# Reading a Minibinder's Interface with a DUF488 Family Protein

The target is a DUF488 family protein from Actinomycetes: MVRSRRVQVRRVYDPADEEADGSRVLVDRIWPRGLSKEAAALDEWCKDVAPSTGLRTWYGHDPARFEEFTRRYRTELRDEPHTAALQHLRELSRHGTLTLLTATRDRDISAAAVLRDVLTKD

The starting binder is a helical miniprotein of 84 residues: SEYMLMLAREFARSWFKSSAEFEEYIEEFKADMEYLVKAEAEDKADKEGLDEAGLQRALKILKKEYEEYYEDLLEALEEWKAAE

Structure prediction before any mutation:
């Protein structure tokens, strides 16, 4: 049996699939406007793993900056408080599927996508 | 609005352990606000098929809504500090 890495990225606005999603963790720094706690259906809000304010402001989800964003964000993940938050996510992923939630429209260039790669492709 | 302020109060108490934590969050929200407005307006434009004029109207409306919510967050913070 091939044990695929069960870390996925979904938009926080997509309907929750409690059986398929496993642990549902919001990894954005900023809570999505207008979203209630109930509608989010989160297990956790792990805001400490999110990119720093300076990095988010610089990045602005500009596709041309994604490669450099990835490098800088991976560097942040090697220092506290990001390291402890990342270790926590690794523990969750060992116990079943981990679904990283983001409000970002372009999930493929989101911080959550970088996290998924870090958690599955180390 | 009074409803949005009520939501800001509930949000603050649901997710933060102190007014200092909430204040730091508000600073981070302010730093992201321009991007958040753009991102939500573009998402709306894609979903509704807005042309350029529609996108500009959405940006204007959302900028005002985000500015009002920012003021609601600040008011919730001031109330929390006064109660401490």
């Amino acid at each position: 049996m091939v044990r695929s890495r069960r870390v996925q990225v979904r938009r926080v606005y997509d309907p929750a699939d409690e059986e398929a999603d496993g642990s549902r963790v919001l990894v954005d720094r900023i809570w999505p406007r207008g979203l209630s706690k109930e509608a989010a259906a989160l297990d956790e809000w792990c805001k400490d793993v999110a990119p720093s304010t300076g990095l988010r402001t610089w990045y602005g989800h500009d596709p041309a900056r994604f490669e450099e964003f990835t490098r800088r964000y991976r560097t942040e993940l090697r220092d506290e408080p990001h390291t402890a938050a990342l270790q926590h996510l690794r523990e969750l992923s060992r116990h079943g599927t981990l679904t990283l939630l983001t409000a970002t429209r372009d999930r493929d260039i989101s911080a959550a996508a970088v996290l998924r790669d870090v958690l599955t492709k180390d | 609005s009074e409803y949005m302020l009520m939501l800001a109060r509930e949000f603050a108490r649901s997710w933060f352990k102190s007014s200092a934590e909430f204040e730091e969050y508000i600073e981070e929200f302010k730093a992201d606000m321009e991007y958040l407005v753009k991102a939500e307006a573009e998402d709306k434009a894609d979903k509704e098929g807005l042309d350029e004029a529609g996108l500009q109207r959405a940006l204007k409306i959302l900028k005002k809504e985000y500015e009002e919510y920012y003021e609601d967050l600040l008011e919730a913070l001031e109330e929390w500090k006064a109660a401490e």

On the target, I30, W31 and W45 offer a hydrophobic surface, accompanied by the basic residues R11, R29, R33, K37, K47, R56 and R105. The binder's first helix lies against the tryptophans, its second crosses target I30 and reaches R105, and its third meets target R33.

All structures here are computed, and the effect of each substitution is likewise inferred from a prediction, with nothing measured. Each step alters the parent sequence, meaning the best design so far.

## The middle of the second helix

Do D32R and Y66V leave predicted binding intact? Yes, essentially untouched, so the parent sequence stays. Binder D32 forms a salt bridge with target R56. Arginine gives that up, but stays against target I30, reaches R29 and hydrogen-bonds to T53 and the P51 backbone, which may compensate. Valine at binder position 66 meets target R33, as tyrosine does.

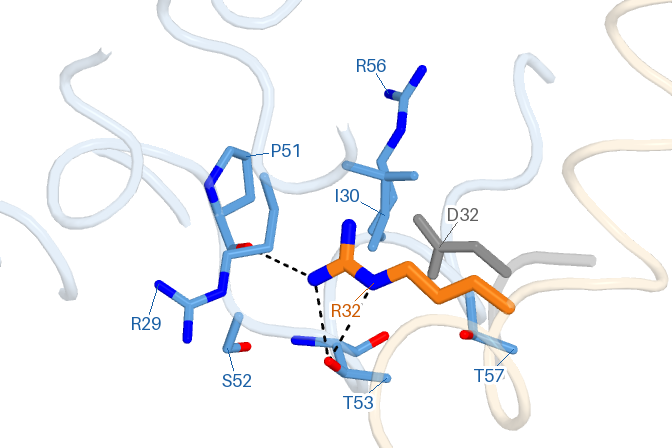
D32R beside target R29, I30, P51, T53 and R56, with the old side chain gray, the new one orange and target residues blue. These views use one predicted model apiece and draw its polar contacts as dashes; the discussion ignores those that don't recur across predictions.

With F11K and Y35L, is modelled binding tighter, looser or the same? The same, and neither is kept. Lysine retains the phenylalanine's contact with target W31, but trades W45 for a hydrogen bond to the target's L35 backbone. At binder position 35, leucine loses the hydrogen bond to target H61 and rests against T57 and G60. Gains and losses plausibly cancel.

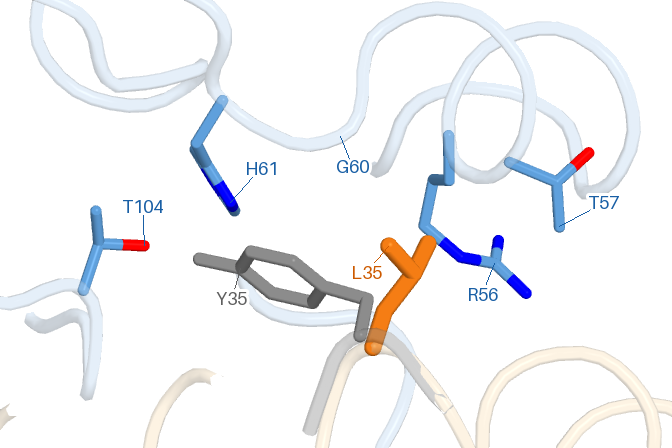
Y35L among target R56, T57, G60 and H61.

## The tryptophan patch and the arginines

Are W15Y and D43E predicted to help, hurt or make no difference? They help, and both enter the parent sequence. Tyrosine touches target W31, K37 and W45 just as tryptophan does, while glutamate keeps aspartate's salt bridge to target R11 and its contact with R105. These unchanged partners do not explain the gain.

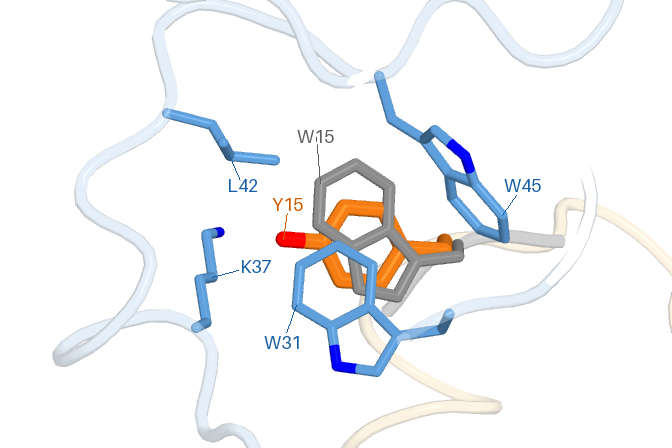
W15Y beside target W31, K37, L42 and W45.

In what direction, if any, do Y15I and E21N move predicted binding? Downward, so both are dropped. Isoleucine still meets the target's tryptophans but, unlike tyrosine, misses K37. Binder E21 pairs with target K47, whereas uncharged asparagine finds no lasting partner. Either loss could matter, even though binder E28 picks up a salt bridge to that lysine.

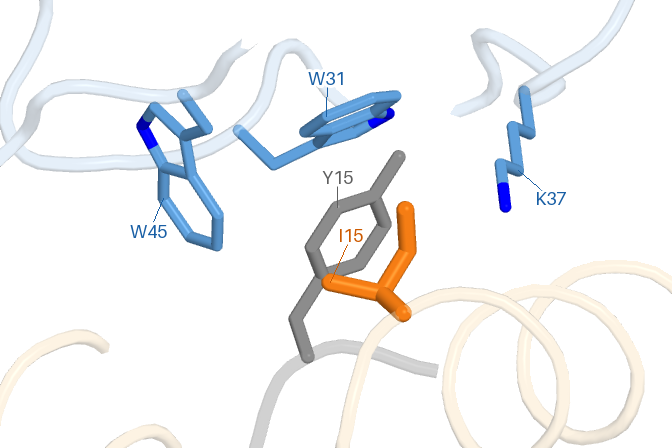
Y15I with target W31, K37 and W45.

Do M4E and E43D strengthen or weaken the modelled complex? They do neither, and the parent sequence stands. Binder M4 only grazes target R33 and G34, so little seems lost when glutamate makes no stable contact. At position 43, the shorter acid exchanges a salt bridge with target R11 for one with R105, perhaps an even trade.

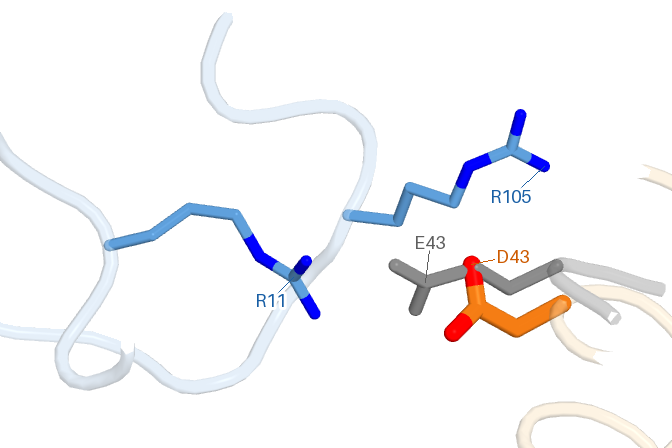
E43D near target R11 and R105.

Is the variant with D32I and E43D predicted to outperform the parent sequence? No, it underperforms and is set aside. Isoleucine touches target I30, T53, R56 and T57, but cannot make aspartate's salt bridge to R56. Binder D43 loses the bridge to target R11, and binder E21 loses its own to K47. Since D32R also gives up the R56 bridge without evident cost, the trouble may be several polar losses arriving together.

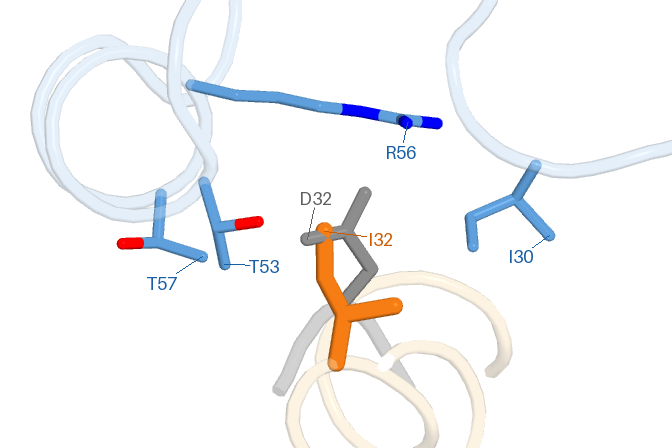
D32I among target I30, T53, R56 and T57.

Does predicted binding survive E40K and E43K intact? No, it is severely impaired, and the parent sequence stays. Binder E40 and E43 pair with target R33 and R11, respectively. The lysines break both bridges, and K40 puts a positive charge beside target R33. Binder D46 also loses its bridge to target R105. Charge reversal against so basic a surface is the likely cause, though neither substitution is tested alone.

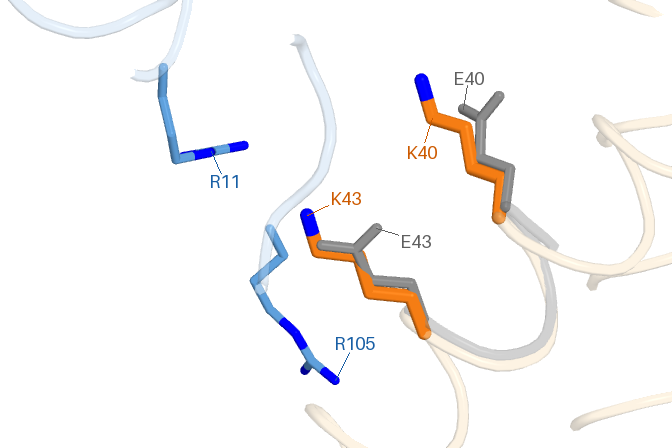
E43K and E40K, with the old binder laid onto the new pose and target R11 and R105 drawn.

What is the verdict on Y15W with E28D: tighter, looser or the same? Tighter, by prediction, and both are carried forward. Tryptophan keeps the tyrosine's partners and adds a backbone hydrogen bond to target K47. Aspartate retains glutamate's salt bridge to target R29, while also pairing with R56 and hydrogen-bonding to T53. The shorter acid may fit this polar cluster more neatly, but the gain belongs to the pair.

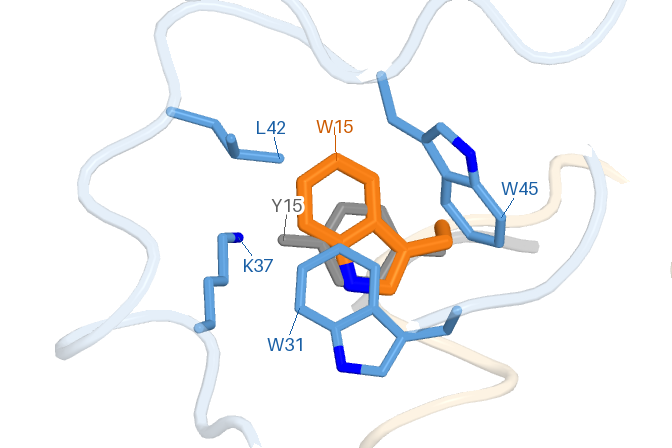
Y15W against target W31, K37, L42 and W45.

How do E43W and L62Y rate: helpful, harmful or neutral? Harmful in the prediction, so neither stays. Tryptophan still lies against target R105, but has no charge with which to replace glutamate's bridge to R11. Binder position 62 only brushes target R33 with either side chain, making the missing acid the likelier explanation.

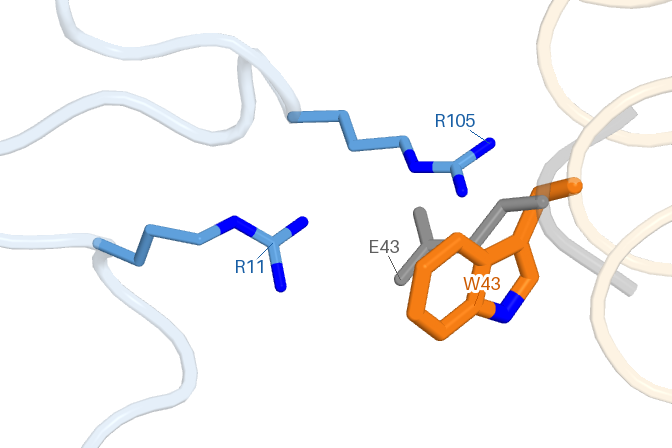
E43W beside target R11 and R105.

Which way, if either, do W15I and Y66N shift computed binding? Downward, and the parent sequence holds. Isoleucine still reaches target W31, K37 and W45, but the backbone hydrogen bond to K47 disappears, and binder F11 and F16 lose touch with target W45 and K47, respectively. Asparagine keeps position 66 against target R33 and adds a hydrogen bond. Perhaps a large ring at binder position 15 helps seat its neighbors.

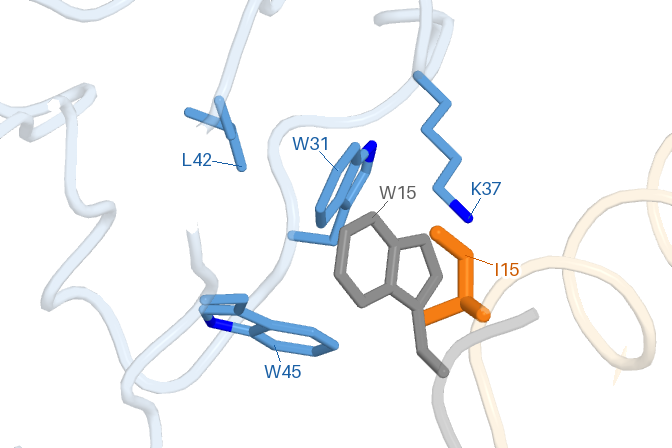
W15I with target W31, K37, L42 and W45.

## The first helix and the polar contacts of the second

Is the complex expected to grow stronger or weaker with F11L and A39D? Stronger, and both join the parent sequence. Leucine touches target W31 and W45, as phenylalanine does, while binder M4 and L7 settle against the target loop around G34. Where alanine has no regular partner, binder D39 meets target H61 and hydrogen-bonds to the R105 backbone. Either region could supply the gain, which comes despite binder Y35 losing its hydrogen bond to target H61.

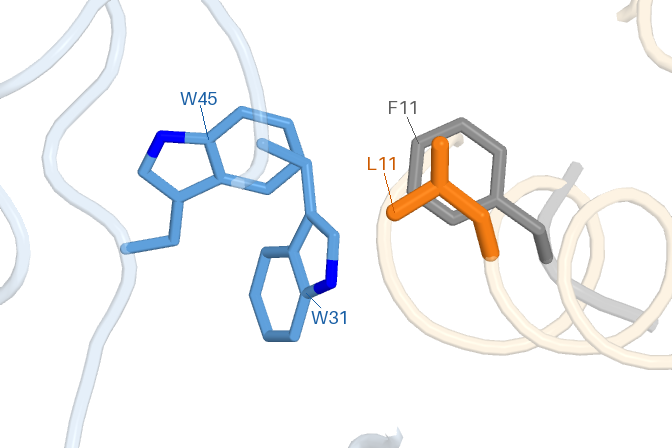
F11L against target W31 and W45.

Does a variant carrying W15Y and D72Y beat the parent sequence at predicted binding? No, they perform alike, and nothing is carried forward. Tyrosine loses tryptophan's contact with target L42 but preserves W31, K37, W45 and the backbone hydrogen bond to K47, which appears sufficient. Binder position 72 has no settled contact with the target either way.

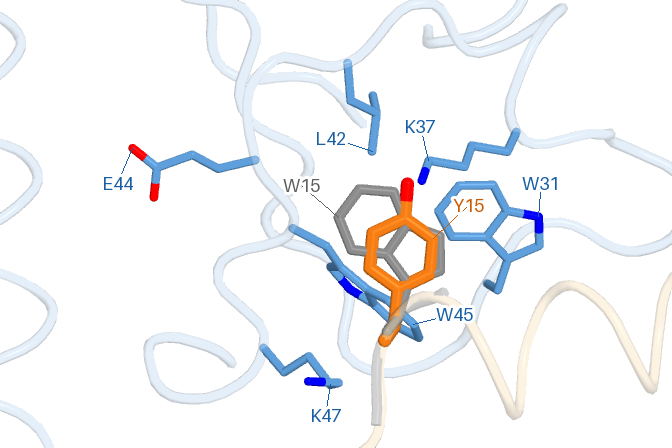
W15Y among target W31, K37, L42, W45 and K47.

Do S14T and W15Y preserve modelled binding? Yes, with essentially no change, so the parent sequence remains. Threonine leans on target K37 just as serine does. Tyrosine here lets go of target K37 and L42, yet holds W31, W45 and the backbone bond to K47, suggesting that it still does the main work of this position.

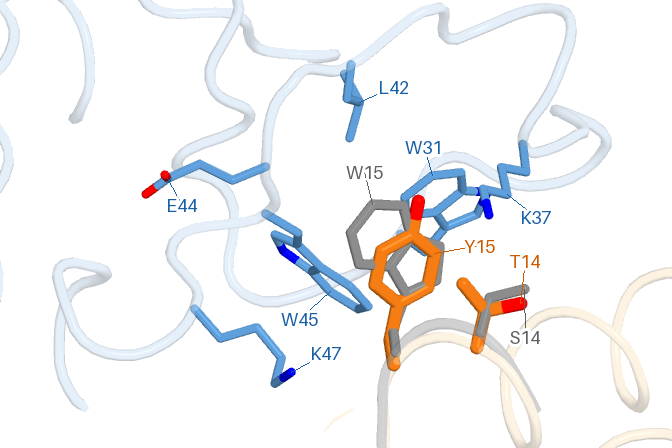
W15Y and S14T beside target W31, K37, L42, W45 and K47.

Do D28W and D39Y make predicted binding tighter, looser or no different? Looser, and both are discarded. Tryptophan rests against target R29 but forfeits aspartate's salt bridges to R29 and R56 and its hydrogen bond to T53. Tyrosine at binder position 39 maintains the contacts with target H61 and the R105 backbone. That points toward position 28, although both substitutions remove negative charge.

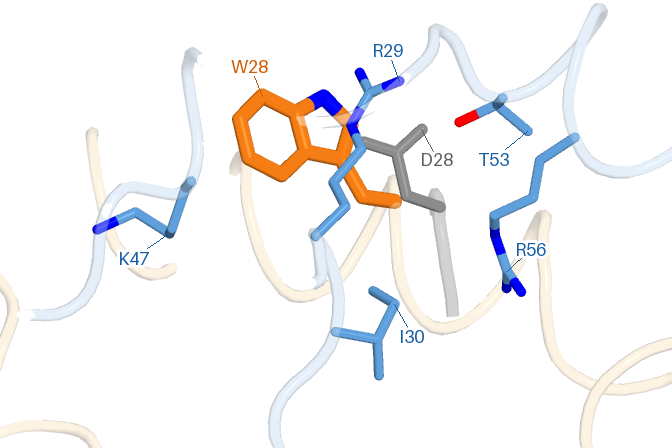
D28W near target R29, T53 and R56.

Should we expect L11V and Y66K to help, hurt or be neutral? The prediction is neutral, leaving the parent sequence in place. Valine, shorter than leucine, keeps target W31 but no longer reaches W45. Lysine only skims target R33, where tyrosine makes fuller contact. Both binder positions seem to have some latitude.

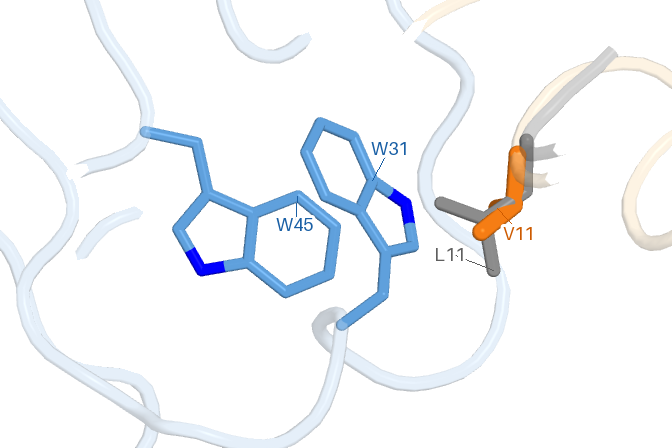
L11V with target W31 and W45.

Where do W15Y and D28E send computed binding? Nowhere; it stays put, as does the parent sequence. Tyrosine loses target L42, and glutamate keeps the bridge to target R29 while giving up R56 and T53. This reverses an earlier favorable pair without a clear penalty. Tyrosine now retains the backbone hydrogen bond to target K47, which it lacks in that earlier parent sequence, so the surrounding residues may change what the pair is worth.

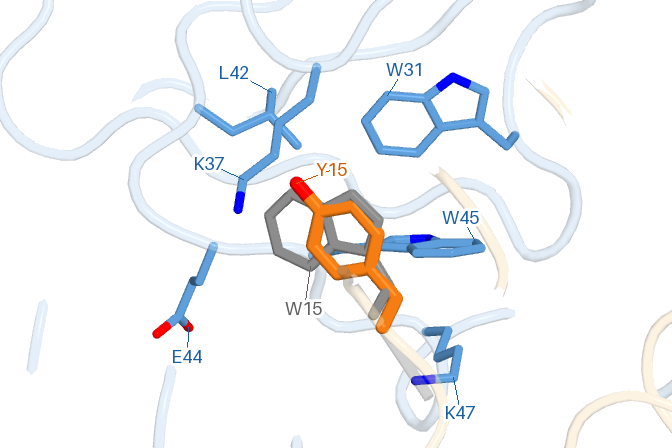
W15Y alongside target W31, K37, L42, W45 and K47.

Do L11M and F16D strengthen or weaken the predicted complex? They weaken it and are not kept. Methionine preserves leucine's contacts with target W31 and W45. In the binder's loop, however, F16 lies against target W45 and K47, and aspartate holds neither. Binder W15 also comes away from target W31 and K37. Losing the phenylalanine probably unsettles this hydrophobic cluster, even with a lysine nearby to attract an acid.

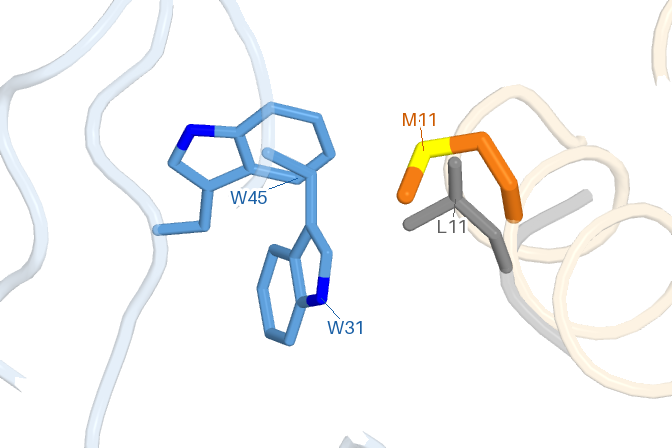
L11M beside target W31 and W45.

With L7H and E43D, is the binder expected to outdo the parent sequence? No, they come out level, and the parent sequence is retained. Histidine keeps leucine's contact with target G34 but not S36, and binder E10 and S14 release target K37. Aspartate, like glutamate, pairs with target R11 and touches R105. The lost contacts along the first helix appear dispensable here.

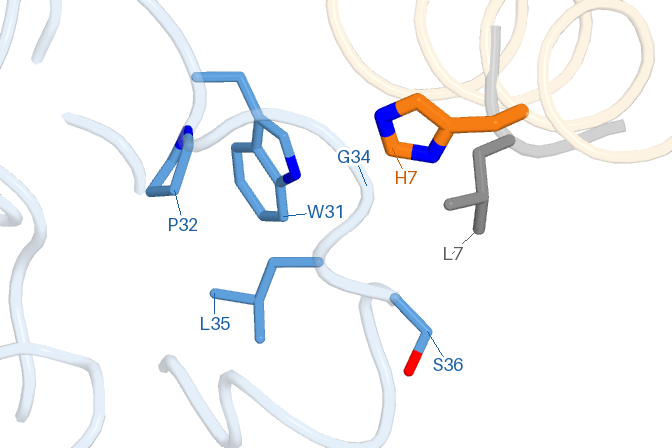
L7H near target W31, G34, L35 and S36.

## The whole interface

The best design carries F11L, E28D, A39D and D43E. It is predicted to bind far better than the start, and its interface is modelled with confidence.

Its sequence is: SEYMLMLARELARSWFKSSAEFEEYIEDFKADMEYLVKDEAEEKADKEGLDEAGLQRALKILKKEYEEYYEDLLEALEEWKAAE

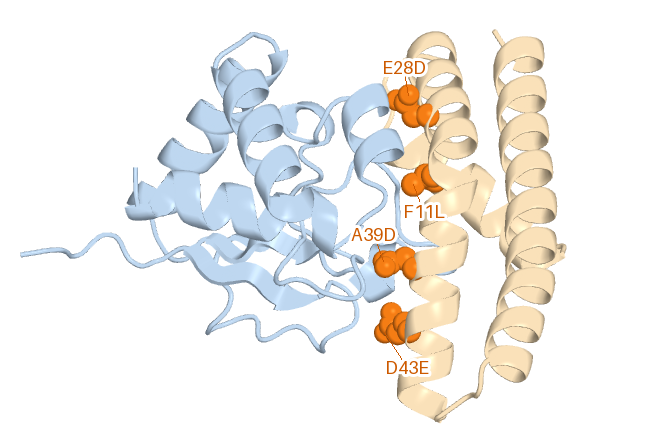
The final complex, with the target pale blue, the binder pale orange and side chains that differ from the start as orange spheres.

What, then, does this target want? Around its W31 and W45, the predictions favor aromatic residues: tryptophan or tyrosine at binder position 15 and phenylalanine at 16. Position 11 is leucine in the best design but accepts varied side chains. Binder Y25, F29 and L36 cover target I30, though no step tests them.

Along the second helix, the predictions favor acids facing arginines. Binder D28 pairs with target R29 and R56, binder D32 with target R56, binder E40 with target R33, and binder E43 with target R11, while binder D39 reaches the target's R105 backbone. Either acid can serve at 28 and 43, and arginine is tolerated at 32, where it finds other polar partners. Binder positions 4, 7, 14, 35, 66 and 72 each accept a substitution without clear cost.

Because substitutions come in pairs, individual blame remains an inference. Still, the predictions argue against isoleucine at binder position 15 or 32, aspartate at 16, tryptophan in place of the acid at 28 or 43 and, most strongly, lysines at 40 and 43 together.